Student: The target is UDP-4-amino-4,6-dideoxy-N-acetyl-beta-L-altrosamine N-acetyltransferase from Salinivibrio.

Target sequence: MQLIFSAVTHADSDTLWHWRNRPAVRQFMYTQHEISHDEHQAWFSHMLANTHRYFYIVYKRVDDQSEKPLGVVNLDLDSGNRTSATWAFYAAPDAPRGSGALMEFGALSLAFETLGVTQLNCEVLSHNQGVVRLHQRFGFRETPQSRQRTFSLPEGKTVEIVCLSLSADEWQQGASALQTKLNIDAVYEQRH

Starting minibinder: SRDLNAVSFPILIDGELRQFSLPRDASEEEYQRIVEEVRRRYSPEDAERVVRLLRRTFKFLRQ

In silico complex, binder last:
Amino acid sequence: MQLIFSAVTHADSDTLWHWRNRPAVRQFMYTQHEISHDEHQAWFSHMLANTHRYFYIVYKRVDDQSEKPLGVVNLDLDSGNRTSATWAFYAAPDAPRGSGALMEFGALSLAFETLGVTQLNCEVLSHNQGVVRLHQRFGFRETPQSRQRTFSLPEGKTVEIVCLSLSADEWQQGASALQTKLNIDAVYEQRH
Amino acid sequence: SRDLNAVSFPILIDGELRQFSLPRDASEEEYQRIVEEVRRRYSPEDAERVVRLLRRTFKFLRQ
């Protein structure tokens, strides 16, 4: 199958707003409150103007018949160092089981191979144990600073911030086996 | 839609997305010619990024 990383456009604003506001997504993000339409529109306009931020809707394509949305991936290149980036993702409504692994393979392929990133970082709230394990299956390892900062959830519960990192060389060591396991022919980037 | 007889992928080089293609049925000789063309056209650093992905794709398609 193939993955399509379609760069978001103005037409995608309402889709991103609805998907990001789902309780299943919000519970794992730093912005925990329900995001108002005005708040989202201000953020979305600023995001589209930023040349260091890459936002994609990710689609799965088996044939030329139809594309299935899997979720949203973002990559933030460091302002002074385009070889270092931070990434995050969240699933679309009704995304099939295993969609997280597909999106992660595509995001790493895009970052390391298309964009030439050499170090990729992410932060995960520790109650999102499934995503921490998913990242570790792709070779991410916790940094020395991992779990030293905490975050307070709305109900007063405190969780740790898990900090993970992966190098381009580490990605290259495992990419062929992951590609075969996931049966991904290609990862495409589409800009509009 | 994409050409089903080839795998294509973009790589950012000098601020522009460059498209690279590998036929799904590429012979070893055709694969090597594509690699050599990339190495002639691009800097050693950029060419290695492209060749790495071509090699992985070629290996995958032969399974």

Tutor: All structures here are computed, and whether an edit strengthens, weakens or maintains binding is likewise predicted, not measured.

Student: What does R49Y do, in the binder's second helix?

Tutor: Predicted affinity falls sharply. R49 hydrogen-bonds to the backbone of target E113 and T114, whereas the tyrosine candidate has no reliable placement. A rigid ring probably cannot reproduce arginine's flexible reach and spread of hydrogen-bond donors.

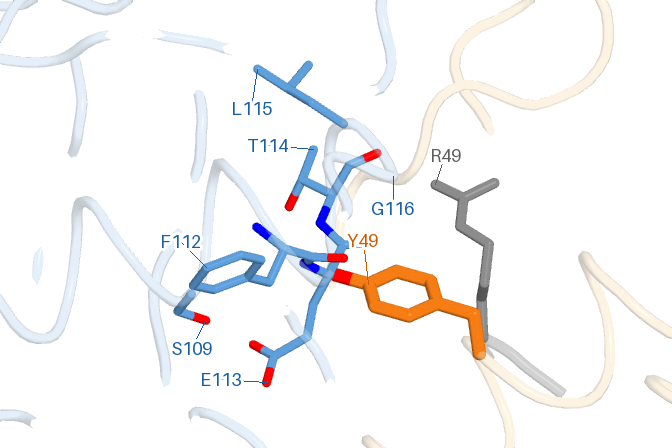
R49Y overlaid on the earlier pose near target E113 and T114, with the old side chain gray, the new one orange and target residues blue. Here and below, any dashes link polar atoms that lie close in one sampled model; a bond that most other predictions lack is treated as absent in the text.

Student: And I11N, in the first strand?

Tutor: It is predicted to impair binding. I11 only grazes target E113 and T114, yet with asparagine the docking becomes uncertain. Such light contact explains little; isoleucine may instead help maintain the strand.

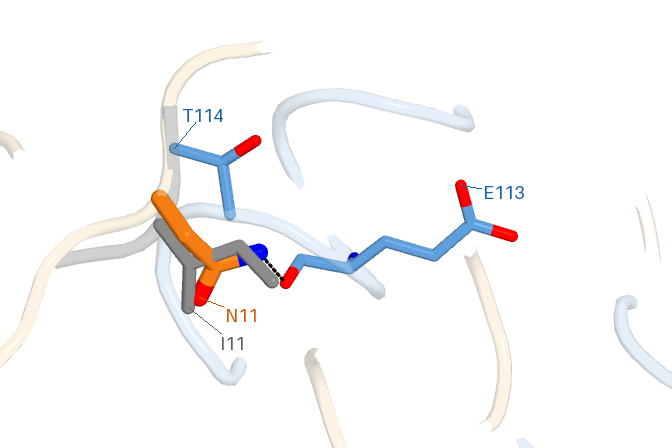
I11N beside target E113 and T114.

Student: What about its neighbor, with L12N?

Tutor: Predicted affinity is essentially unchanged. L12 pairs backbone to backbone with target T114 and rests against L115. Asparagine keeps both interactions, hydrogen-bonds to the L115 backbone and touches G116, although the binder sits differently. The pairing needs no particular side chain, which may explain the tolerance. The starting sequence remains the working design.

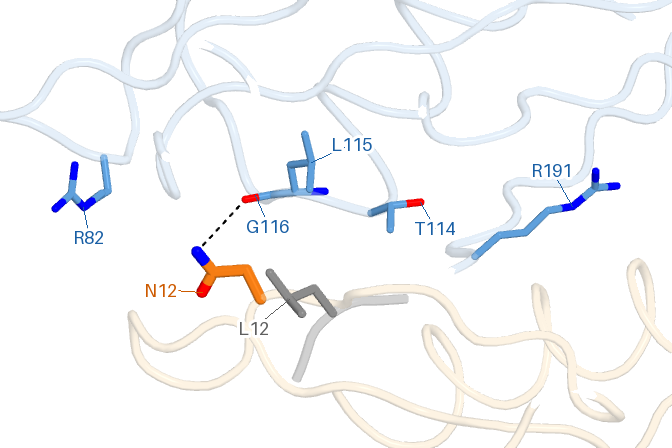
L12N with target T114, L115 and G116.

Student: How does L17Q fare, in the second strand?

Tutor: It is predicted to diminish binding greatly. L17 lies against target R191, and glutamine leaves the complex poorly defined. Arginine has a hydrocarbon stem beneath its charged tip, which plausibly suits a nonpolar partner better than an amide.

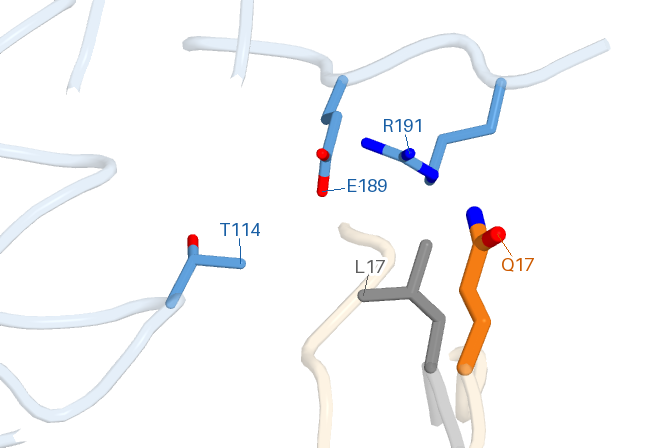
L17Q near target E189 and R191.

Student: Back at position 49, what happens with R49K?

Tutor: Predicted affinity drops steeply. Lysine retains the positive charge, but no dependable arrangement replaces the one in which R49 bonds to the target's E113 and T114 backbone. Together with tyrosine, this suggests the site needs arginine's broad guanidinium group, beyond charge alone.

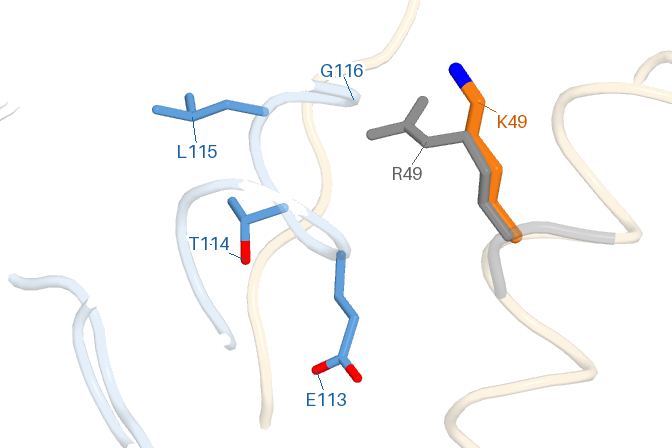
R49K beside target E113 and T114.

Student: What about L4P, in the binder's opening loop?

Tutor: That is predicted to improve binding. Neither leucine nor proline makes lasting contact with the target, so contacts do not explain the gain. Proline might steady the loop by restricting its backbone. This candidate becomes the working design.

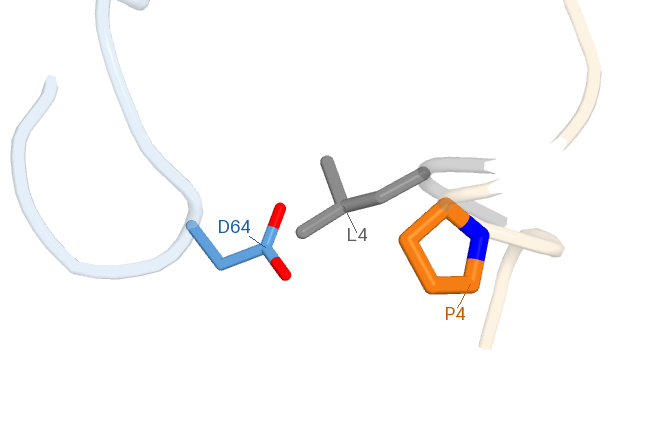
L4P with target D64.

Student: And Q63K, at the other end?

Tutor: Predicted affinity falls a long way. Q63 touches and hydrogen-bonds to target T180, and lysine does the same. The added charge may be unwelcome, but the contacts leave this loss unexplained.

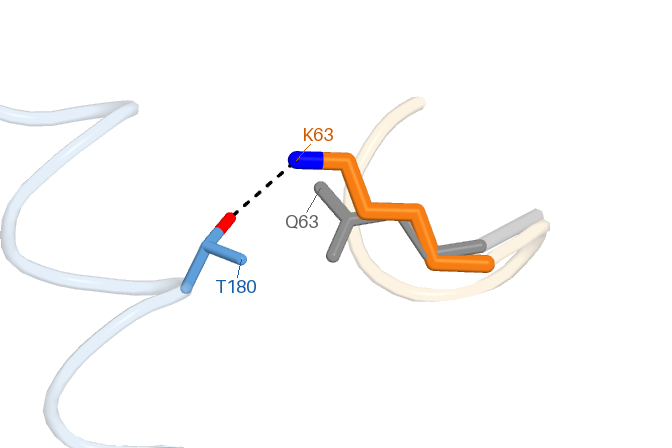
Q63K next to target T180.

Student: What does R24E do, in the loop after the second strand?

Tutor: It is predicted to impair binding severely. R24 forms a salt bridge with target D185, while the glutamate candidate cannot be positioned with confidence. Reversing the charge likely turns that attraction into repulsion.

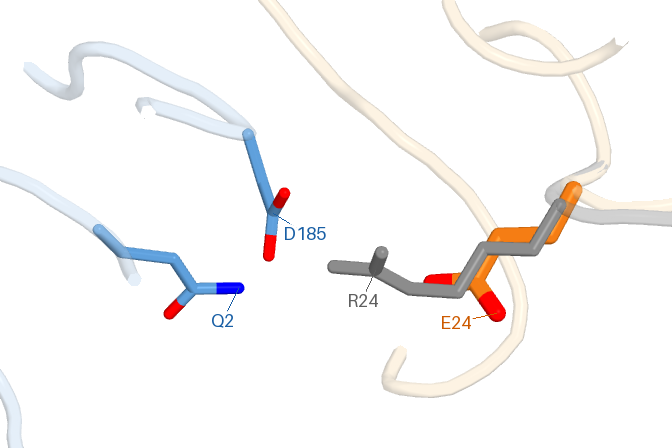
R24E with target Q2 and D185.

Student: How about R56G, in the second helix?

Tutor: Predicted affinity plunges. R56 makes a salt bridge with target E113, lies along A175 and S176, and hydrogen-bonds to Q179. Glycine has no side chain to do this, and no trustworthy complex emerges. It may also loosen the helix.

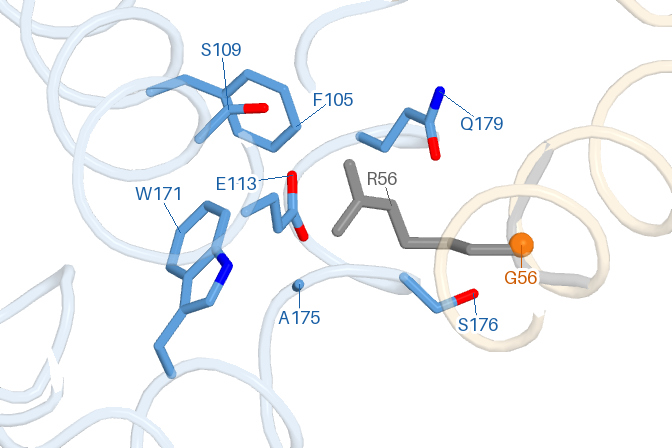
R56G overlaid on the earlier pose, among target E113, A175, S176 and Q179.

Student: Returning to position 17, what about L17H?

Tutor: The edit is predicted to diminish binding markedly. Leucine's contact with target R191 gives way to an uncertain placement. Histidine and glutamine differ in shape but are both polar, so I infer that a nonpolar side chain matters here, for that contact or for the binder's fold.

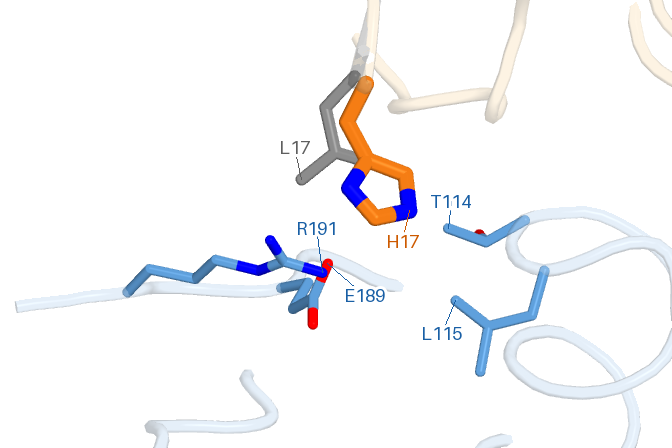
L17H overlaid on the earlier pose near target R191.

Student: And L53A, in the second helix?

Tutor: Predicted affinity falls heavily. L53 presses against target E113, and with alanine the binder finds no convincing position. Alanine suits helices, so the likelier problem is that it is too short to fill this space.

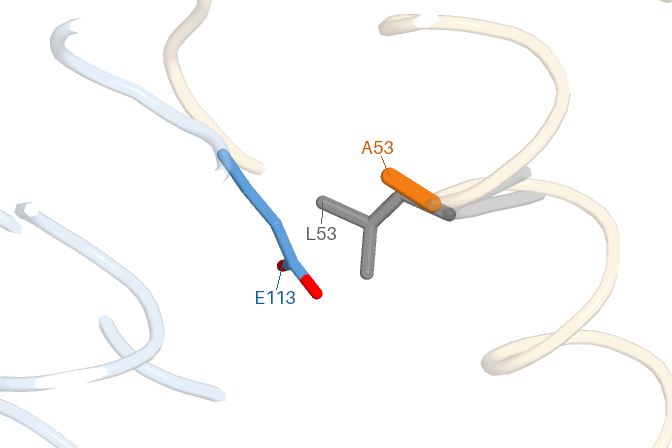
L53A opposite target E113.

Student: What happens with P10Q, in the first strand?

Tutor: Predicted affinity rises. P10 touches target T114 and hydrogen-bonds to it through the binder's backbone. Glutamine preserves that bond, contacts Y188, and adds hydrogen bonds to Y188 and the E189 backbone. Binder Q19 also gains a bond to Y188. A longer polar side chain seems able to reach partners that proline cannot. The working design now carries L4P+P10Q.

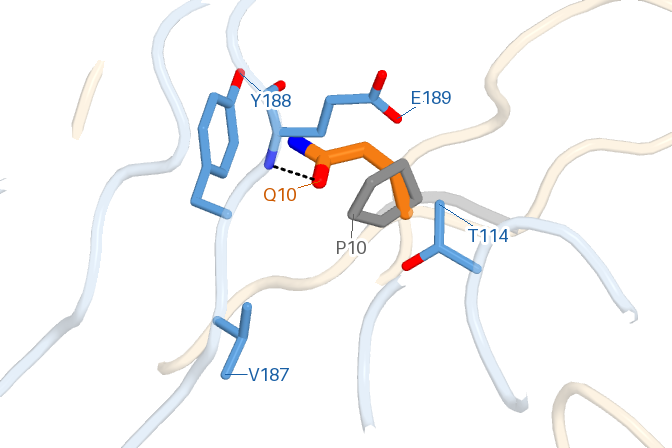
P10Q with target T114, Y188 and E189.

Student: What does L53K do to that design?

Tutor: It is predicted to boost binding. Lysine maintains leucine's contact with target E113 and adds a salt bridge to it. Its long stem presumably supplies the bulk that alanine lacks, while its tip complements the acid. The gain comes even though binder Q10 and Q19 lose their hydrogen bonds to target Y188. L53K joins the working design.

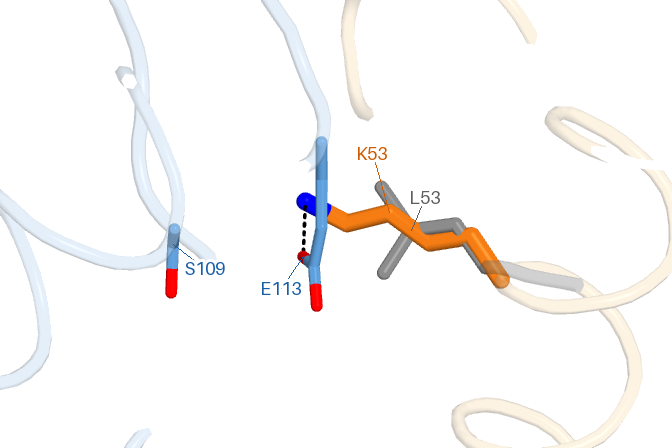
L53K with target S109 and E113.

Student: How does V7F fare, in the first strand?

Tutor: Predicted affinity declines sharply. V7 only brushes target D185, A186 and Y188, and phenylalanine leaves the binding arrangement unresolved. The larger ring may crowd this edge of the interface or disturb the binder's own packing.

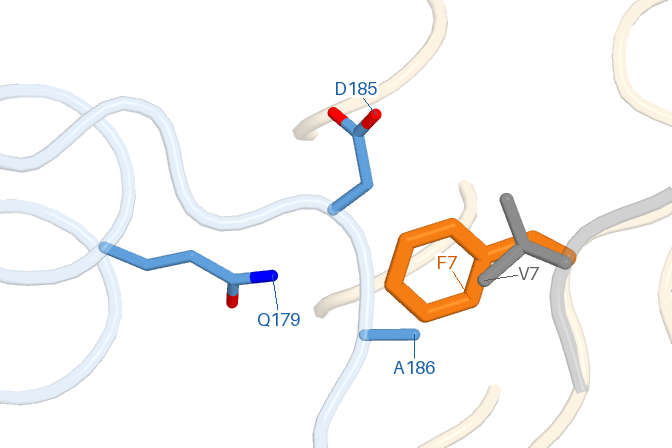
V7F near target D185 and A186.

Student: And R52H, in the second helix?

Tutor: This one is predicted to impair binding. Both arginine and histidine lean against target Q172, so the contacts offer no clear cause. Losing positive charge or some helix stability could contribute.

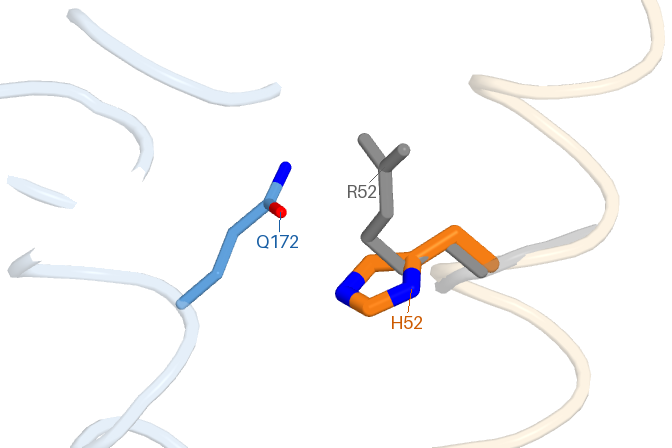
R52H beside target Q172.

Student: What about F60R, farther along that helix?

Tutor: Predicted affinity falls substantially. F60 nestles among target Q179, T180, N183, I184 and D185. Arginine still touches Q179, and gains a hydrogen bond to the I184 backbone and a salt bridge with D185. Binder K53 also picks up a hydrogen bond to target S109. These polar additions apparently cannot repay the loss of the ring's broad packing.

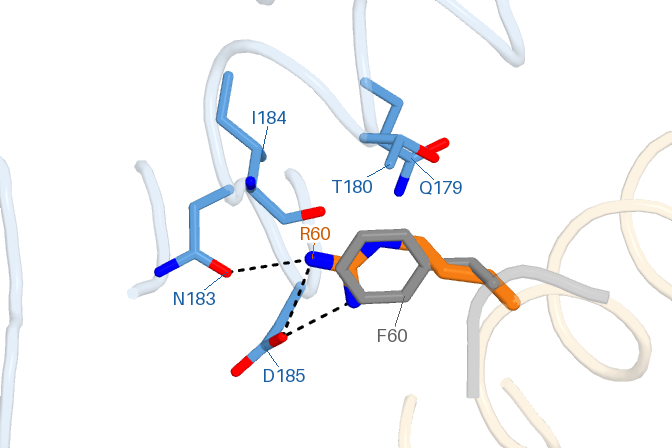
F60R among target Q179, T180, N183, I184 and D185.

Student: Which design comes out best overall?

Tutor: The one carrying L4P+P10Q+L53K. It is predicted to bind far better than the start, with a confidently modelled interface.

Final sequence: SRDPNAVSFQILIDGELRQFSLPRDASEEEYQRIVEEVRRRYSPEDAERVVRKLRRTFKFLRQ

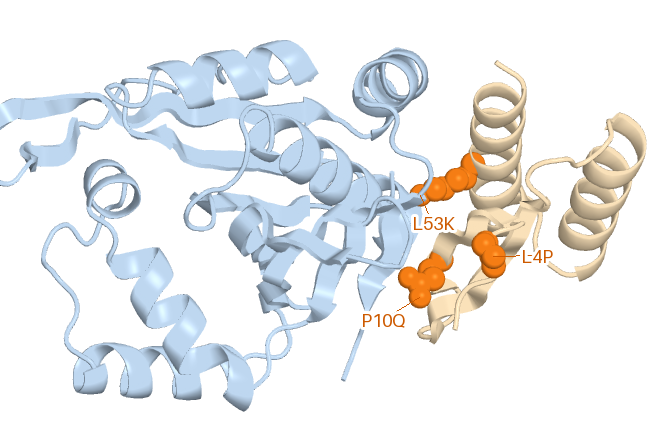
The whole final complex, with the target pale blue, the binder pale orange and side chains that differ from the start as orange spheres.

Student: So what does this target want from a binder?

Tutor: The predictions favor long, positively charged side chains around target E113: K53 and R56 for salt bridges, and specifically arginine at binder position 49 for the E113 and T114 backbone. They also favor R24 opposite target D185, aromatic F60 against the patch from Q179 to D185, and nonpolar L17 against R191.

Along the binder's first strand, backbone hydrogen bonds link S8 to target Y188, and Q10 and L12 to T114. Glutamine at 10 also reaches the target's E189 backbone, while position 12 accepts leucine or asparagine. Binder P4, I11, R52 and Q63 are preferred over the alternatives tried, for less certain reasons.

The predictions argue against shrinking binder positions 53 or 56, putting an acid at 24, making 17 polar, placing a bulky ring at 7, or trading the ring at 60 for a charge, even one that forms a salt bridge.